The surface that this binder covers is mostly helical, with exposed aromatic and aliphatic side chains lying among acidic and basic ones. It belongs to the UPF0178 protein Bcer98_3021 of Bacillus cytotoxicus, and the binder is a helical minibinder of 91 residues. All structures and binding effects described here are computed, and none is measured.

Target sequence: MQNISKILVDADACPVKDEIVQIGTKFHVEILFVASYAHRSRKQQGNWIYVDSEQDEVDFYIYKHAKATDLVITQDMGLAGLLVKKGVYVLSPRGKFVTDEQMDTILYSRYVSAKLRRQGTYTKGPKSFSKQDRQSFLTSLEKILSNYKGIL

Starting binder sequence: MEVLDKLVRYAIRNADDMTFDFSDILMTIVLAVEEGEEPPEEDLQELLSILKGRKYFLENEIEEDGGDTEELEEALENLKEIIEEYKEAIS

Predicted starting complex, target first:
Amino acid sequence: MQNISKILVDADACPVKDEIVQIGTKFHVEILFVASYAHRSRKQQGNWIYVDSEQDEVDFYIYKHAKATDLVITQDMGLAGLLVKKGVYVLSPRGKFVTDEQMDTILYSRYVSAKLRRQGTYTKGPKSFSKQDRQSFLTSLEKILSNYKGIL
Amino acid sequence: MEVLDKLVRYAIRNADDMTFDFSDILMTIVLAVEEGEEPPEEDLQELLSILKGRKYFLENEIEEDGGDTEELEEALENLKEIIEEYKEAIS
């Protein structure tokens, strides 16, 4: 894994904000949290960018500002699919590193699930966020920021 | 081309319904434009074809649905506007 220039975070639905700050600070990586005004609370640690509360404004901001040397943390696989084609690194809050090779399978699975729901067939939704997910995220983020060539 | 930004927003909003090669051809076009290159005509027409196919799908869903079509009708109107803007931009 190459050195990461900055971390952009889809913060509206991110359960691991504290972990991102702690690990990003440890590795001296710039962190930008992107959130909508509708979900604004008292400002937390790190740099926060607030955008209009329309459905896609957070994701579009991240799309426009992410560069190939950046890491994006998001659960939105539609955004992830666009980002990986731009060469941007993507990590889910559950610790899954998303690659362009995986996107065909991910998007196909989402397409099939959505089609089945439109036909009235039950499909399982995502599991609730667990402590195992949190630990998996910590391990993955730390590994990404700790490249084999050294820690900056 | 401002319409490409609208298409990116559309791709984000509609990811569950647009799992074909939409994201791939859209990003091929977007990246070419960002590099100052002219996208090949066949790529521009492929994207248009995908958008028209989605429009046809929504029209059929509305026709077949006997009930709550308000969301589908709003989605169709938004898509129609994007298609017309895209056609103008590539003419």

At the start, Val8, Ala11 and Ile12 in the binder's first helix cover target Phe60, Tyr63, Leu79 and Leu82. Around them, binder Asp5 pairs with target Lys64, while binder Arg9 and Arg13 both reach target Asp56. The following loop meets target Arg110 and Arg118, and the second helix rests against target Lys85 and its neighbors. Each mutant is compared with the parent sequence, meaning the best design up to that point.

The replacement T19S, in the loop after the first helix, leaves predicted binding about the same. Threonine has no lasting contact with the target, and serine only grazes target Tyr111, so the lost methyl group appears to matter little. The parent sequence keeps Thr19.

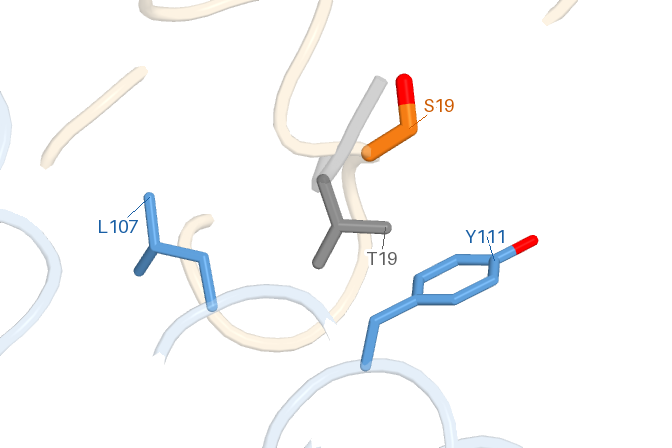
T19S near target Leu107 and Tyr111, with the old side chain in gray, the new one in orange and target residues in blue. The close-ups each come from a single predicted structure, whose polar contacts are dashed; the text counts only contacts that most of the models share.

With V8K in the first helix, the design is predicted to bind far worse. Valine lies against the rings of target Phe60 and Tyr63. The lysine mutant cannot be placed reliably on the target, so its contacts are unknown, but a long, charged side chain probably fits poorly where a compact, nonpolar one was sheltered. Val8 stays.

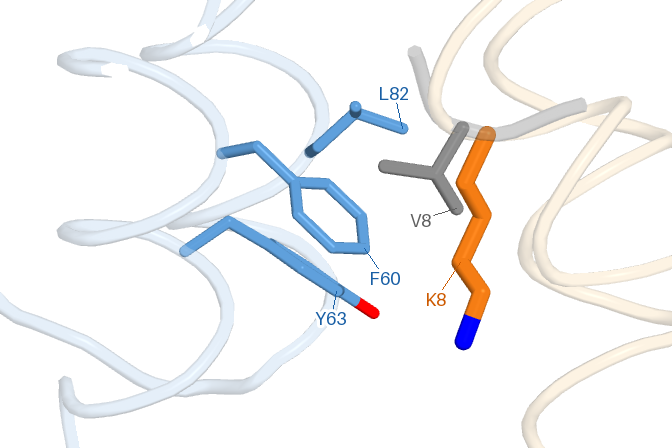
V8K with target Phe60, Tyr63 and Leu82.

Y56E, in the third helix, is computed to be slightly favorable. Neither tyrosine nor glutamate keeps a steady hold on the target, and the contacts do not explain the small gain. This mutant becomes the parent sequence.

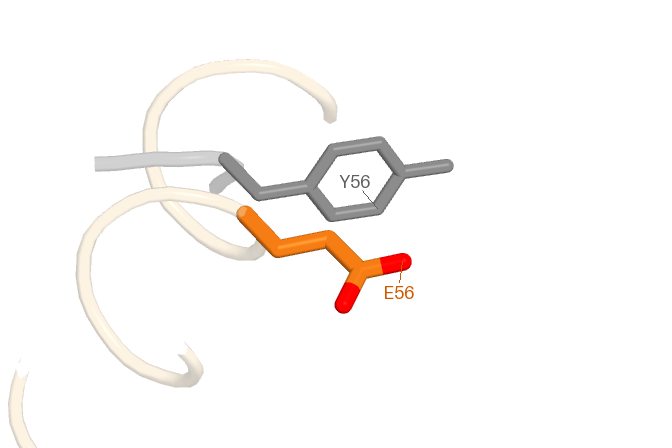
Y56E, with no target residue close enough to be drawn.

At the adjacent position, F57E is predicted to bind better. Phenylalanine only brushes target Arg118, and glutamate is similarly marginal against target Tyr111 and Lys115. Elsewhere, binder Phe20 gains contact with target Gly81. An acid is a plausible neighbor for this basic stretch of the target, but such faint contacts leave the cause unsettled. The replacement is carried forward.

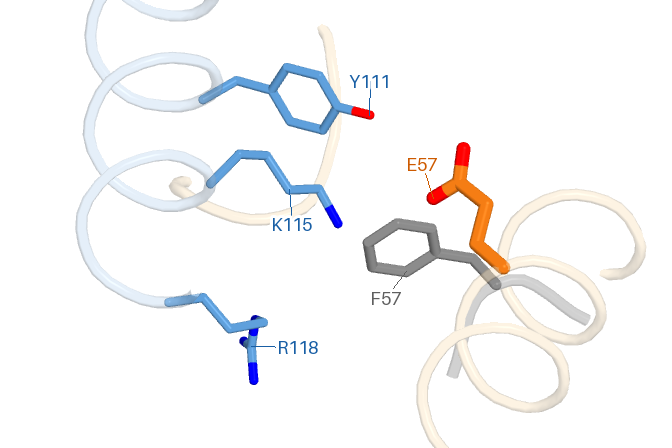
F57E beside target Tyr111, Lys115 and Arg118.

In the second helix, S23Y is computed to be favorable. Serine scarcely reaches target Leu82 and Lys85, whereas tyrosine lies against target Gly78, Gly81, Leu82 and Leu107. Glycines leave shallow hollows on a helix surface, and the ring probably helps by filling this space between the leucines. Binder Asp16 also gains a salt bridge to target Arg117. Tyr23 joins the parent sequence.

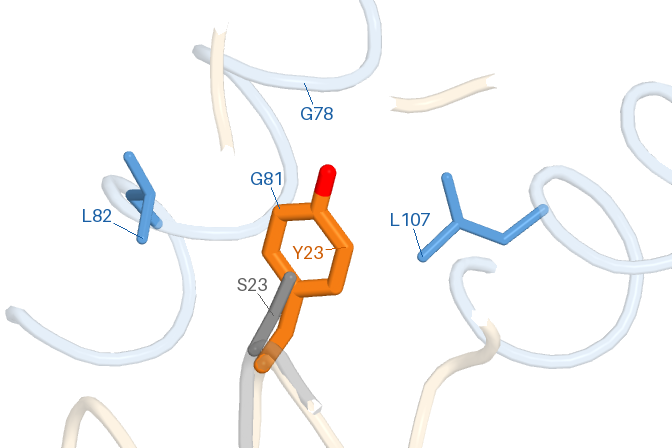
S23Y with target Gly78, Gly81, Leu82 and Leu107.

The mutant D17Y/D24E/D68N, which alters two loop positions and the second helix, is predicted to bind better. Binder Tyr17 gives up the aspartate's salt bridge to target Arg118 and only skims that residue. Binder Glu24 preserves the packing and salt bridge with target Lys85, though it comes near the like charge of target Asp100. Binder Asn68 makes a backbone-to-backbone hydrogen bond with target Arg118, where aspartate had no steady contact.

In addition, binder Phe20 settles against target Gly81 and Val84, and binder Glu61 forms a hydrogen bond with target Tyr111. The gain cannot be assigned to any single replacement, and all three are carried forward.

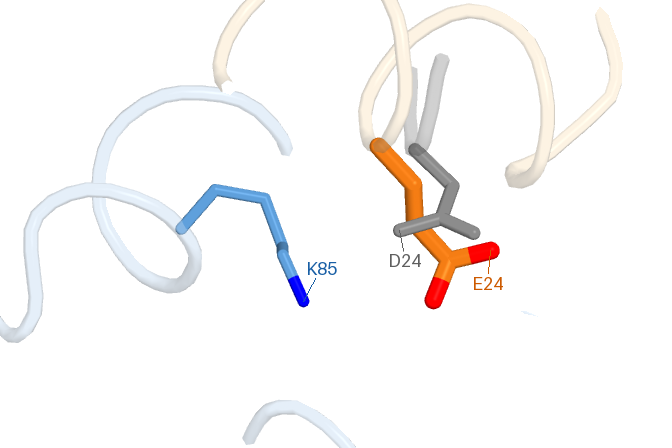
D24E beside target Lys85.

I12K, in the first helix, is computed to be strongly unfavorable. Isoleucine sits against target Asp59 and Leu82. Lysine retains these neighbors, reaches target Leu79 and forms salt bridges with target Asp56, Asp59 and Asp76. Around it, however, binder Val8 loses target Phe60, binder Ala11 loses target Leu82, and binder Arg9 loses its bridge to target Asp56. The new ion pairs probably fail to repay the cost of stripping water from the charges and disturbing the helix's fit. Ile12 is retained.

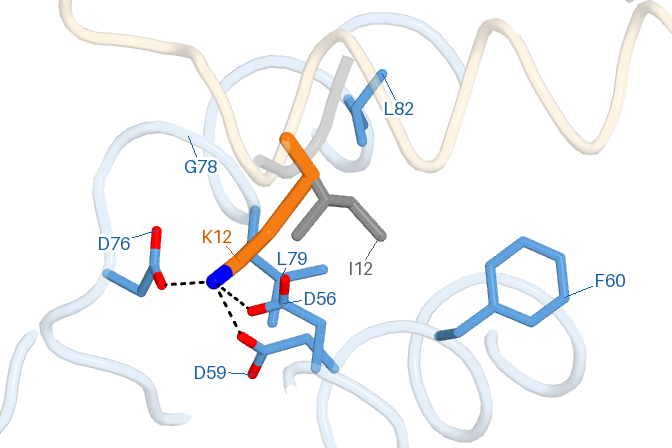
I12K among target Asp56, Asp59, Phe60, Asp76, Gly78, Leu79 and Leu82.

Predicted binding is essentially unchanged by E34F in the second helix. Glutamate just reaches target Tyr63, and phenylalanine finds no consistent partner, so the added nonpolar surface seems to go unused. The replacement is not adopted.

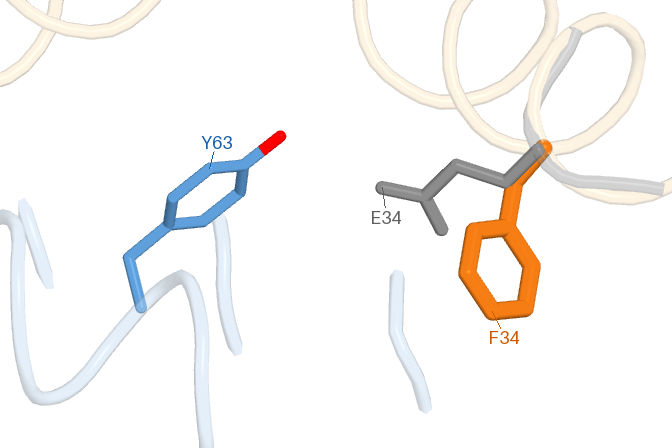
E34F near target Tyr63.

F20G, also in the second helix, is computed to be about neutral. Phenylalanine spreads across target Gly81, Val84, Lys85, Asp100, Met103, Asp104 and Leu107, while glycine has only a glancing contact with the last two. New contacts from the binder's loops to target Tyr111, Arg118 and Gln119 may compensate, but other interactions are lost, and the tolerance is not clearly explained. The parent sequence keeps Phe20.

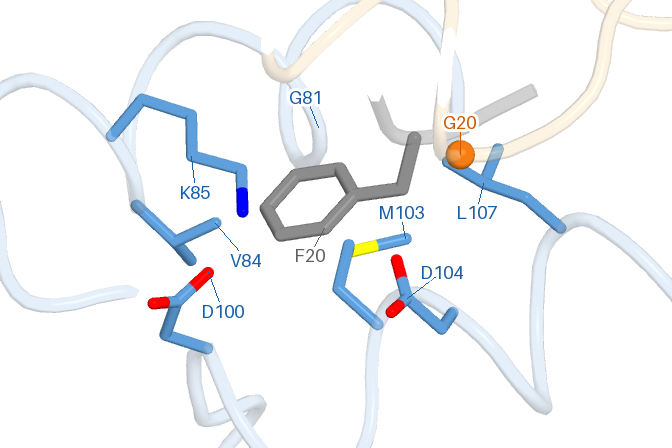
F20G with target Gly81, Val84, Lys85, Asp100, Met103, Asp104 and Leu107.

At the same position, F20A is predicted to bind about as well as the parent sequence. Of the ring's partners, alanine keeps only target Asp104. Taken with the glycine mutant, this suggests that a side chain can cover a broad area yet add little net binding energy. Phe20 again stays.

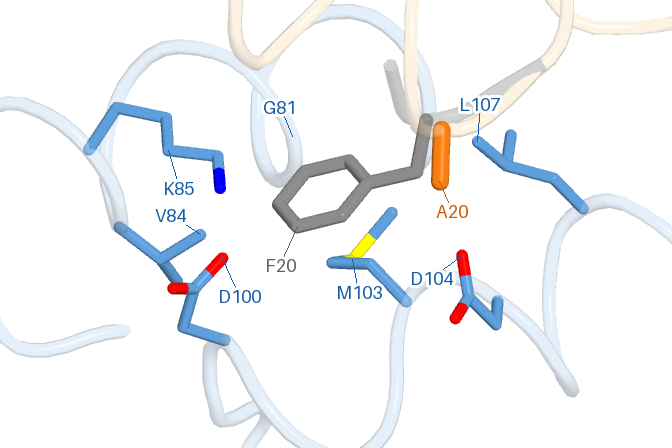
F20A facing the target surface around Val84, Asp104 and Leu107.

The loop reversion N68D makes no appreciable difference to computed binding. Aspartate keeps the hydrogen bond with target Arg118, which joins the two backbones and needs no particular side chain. The earlier triple mutant therefore probably owes its gain to D17Y, D24E or both. Asn68 remains in the parent sequence.

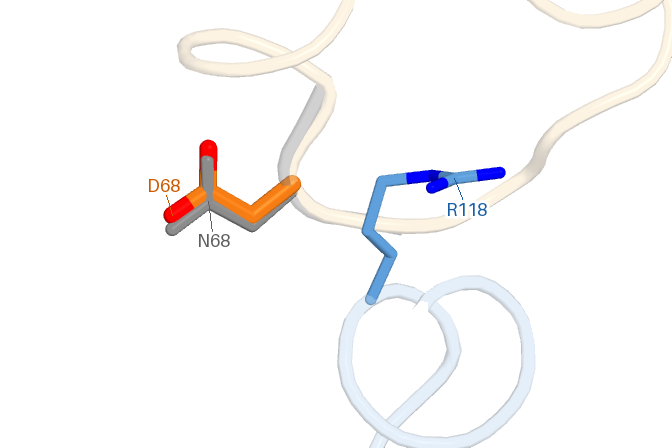
N68D beside target Arg118.

R9W, in the first helix, is computed to be roughly neutral. Arginine lies along target Asp56 and Phe60 and forms salt bridges with target Asp56 and Glu57. Tryptophan forfeits the ion pairs but rests against all of these residues, and binder Ile12 gains contact with target Asp56 and Phe60. Broader packing may thus substitute for charge pairing. Arg9 is kept.

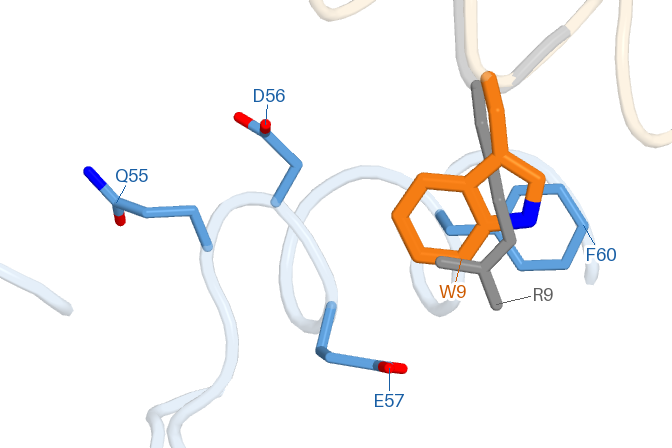
R9W with target Gln55, Asp56, Glu57 and Phe60.

With A15G in the loop after the first helix, the mutant is predicted to bind far worse. Alanine lightly touches target Met77, Gly78, Leu107 and Arg110, and glycine stays near only the last two. The adjacent binder Asp16 loses its bridge to target Arg117, but that also happens in neutral mutants. These modest changes do not account for so large an effect. The methyl group may fill a small space, or glycine may make the loop too flexible. Ala15 stays.

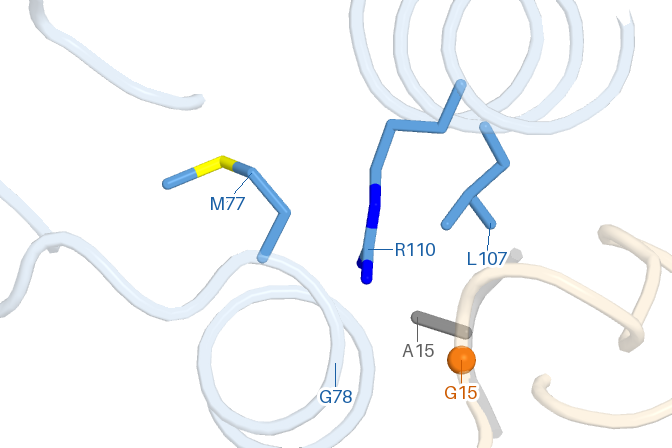
A15G among target Met77, Gly78, Leu107 and Arg110.

G67D, in the loop after the third helix, leaves predicted binding about where it was. Glycine makes only passing contact with target Arg118, and aspartate forms no stable interaction with the target. Placing an acid in the vicinity of an arginine does not ensure a salt bridge. The parent sequence is unchanged.

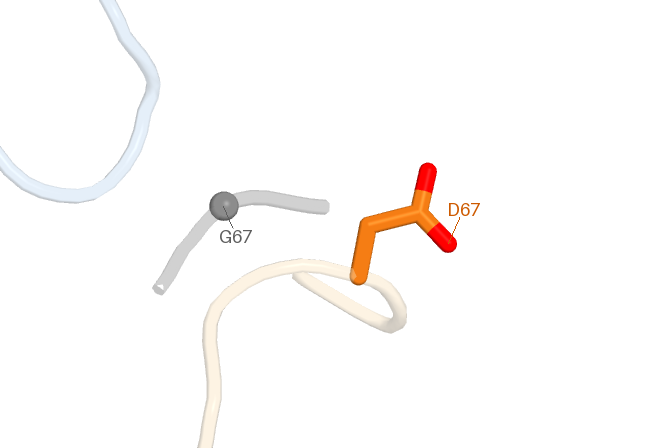
G67D, with the old binder laid onto the new pose and no target residue close enough to be drawn.

In the first helix, R9D is computed to be highly unfavorable. The arginine's salt bridges to target Asp56 and Glu57 disappear, and the short aspartate hardly reaches target Phe60. Since tryptophan is tolerated here, loss of positive charge alone is an unlikely explanation. More probably, aspartate both removes packing and brings a negative charge to an acidic patch. Arg9 is retained.

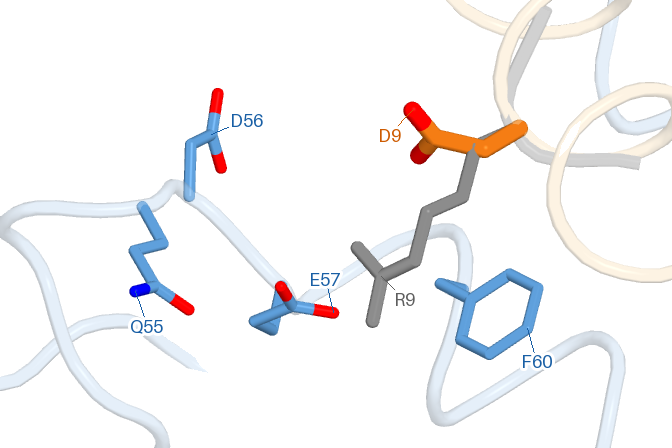
R9D with target Gln55, Asp56, Glu57 and Phe60.

The third-helix mutant E57Y is predicted to bind much like the parent sequence. Tyrosine rests against target Tyr111, which glutamate only brushes, while binder Glu61 loses its hydrogen bond to that same residue. The changes may offset one another, and the binder keeps Glu57.

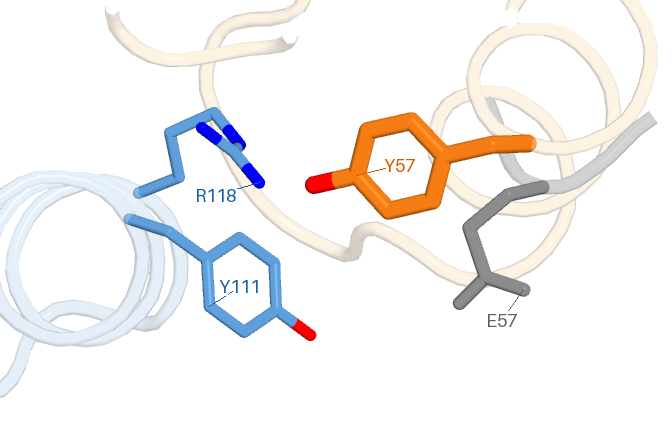
E57Y near target Tyr111 and Arg118.

L31D/N68H/L72Q, spanning the second helix, a loop and the fourth helix, is computed to be about neutral. Binder position 31 remains at the fringe near target Lys85, binder His68 lacks the backbone hydrogen bond to target Arg118, and binder Gln72 leans on that arginine as leucine did. Binder Asp16 and Tyr17 gain contacts with it, while binder Glu24 loses its bridge to target Lys85. The individual effects may be small or may cancel, and none of the replacements is adopted.

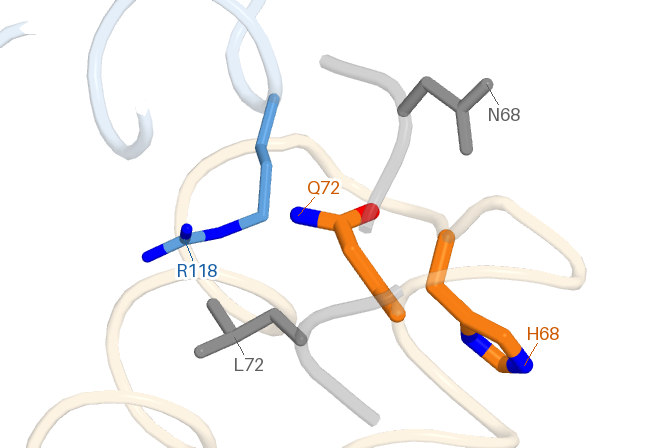
L72Q and N68H around target Arg118.

Computed binding hardly moves with E57W in the third helix. Like tyrosine, tryptophan lies against target Tyr111 more fully than glutamate does, although binder Glu61 loses its packing with target Lys115. Because both rings do about as well as glutamate, the earlier benefit of F57E cannot be read as a requirement for negative charge. Binder Glu57 stays.

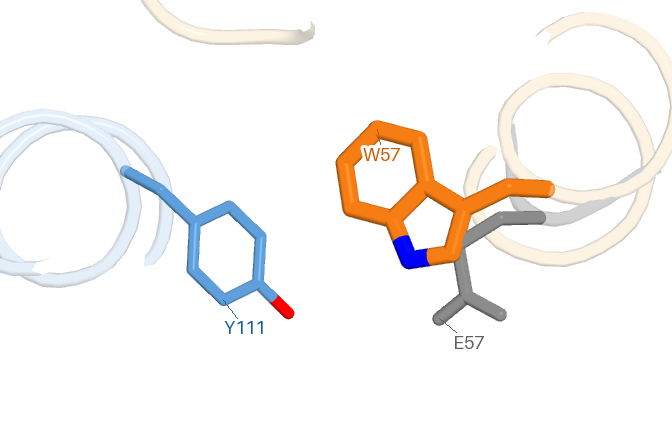
E57W beside target Tyr111.

D5S, in the first helix, is predicted to bind slightly worse. Aspartate rests on target Phe60 and pairs with target Lys64, whereas serine merely grazes the ring and makes no salt bridge. The small penalty is consistent with losing an ion pair at the rim, where water would weaken the attraction. Asp5 is kept.

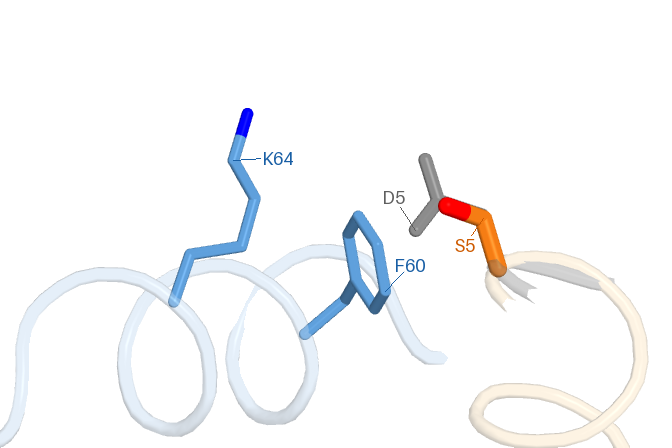
D5S with target Phe60 and Lys64.

The best design overall is D17Y/S23Y/D24E/Y56E/F57E/D68N, which is predicted to bind far better than the starting sequence and has a confidently modelled interface.

Final binder sequence: MEVLDKLVRYAIRNADYMTFDFYEILMTIVLAVEEGEEPPEEDLQELLSILKGRKEELENEIEEDGGNTEELEEALENLKEIIEEYKEAIS

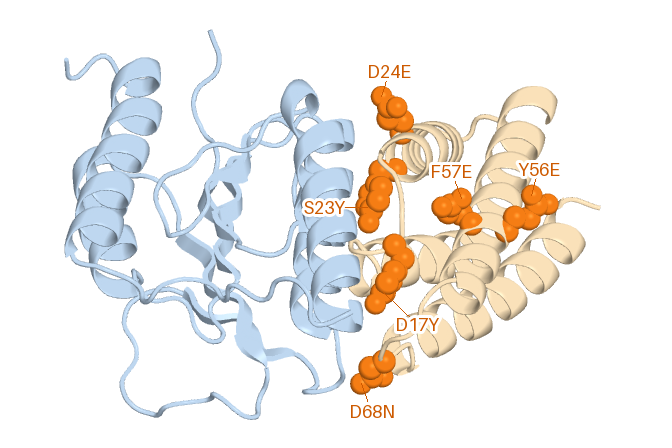
The whole final complex, with the target in pale blue, the binder in pale orange and side chains that differ from the start as orange spheres.

Against this target, the predictions favor a binder anchored by its first helix and the adjoining loop. Binder positions 8 and 12 suit nonpolar side chains, here valine against target Phe60 and Tyr63 and isoleucine against target Leu82, and position 15 strongly prefers alanine to glycine. Binder position 9 takes a large side chain, arginine or tryptophan, that can reach across target Asp56, Glu57 and Phe60. An aspartate at binder position 5 adds a little opposite target Lys64. On the second helix, tyrosine at position 23 is favored over serine as a cover for target Gly78 and Gly81 and the flanking leucines.

The predictions also support keeping binder Tyr17 and Glu24 together, along with Glu56 and Glu57, though the reasons are less clear and position 57 accepts tyrosine or tryptophan as well. Binder positions 19, 20, 34, 67 and 68 tolerate the replacements tried. What the predictions most disfavor is lysine at binder position 8 or 12, even where it can form salt bridges, aspartate at position 9 facing the target's acidic patch, and glycine at position 15.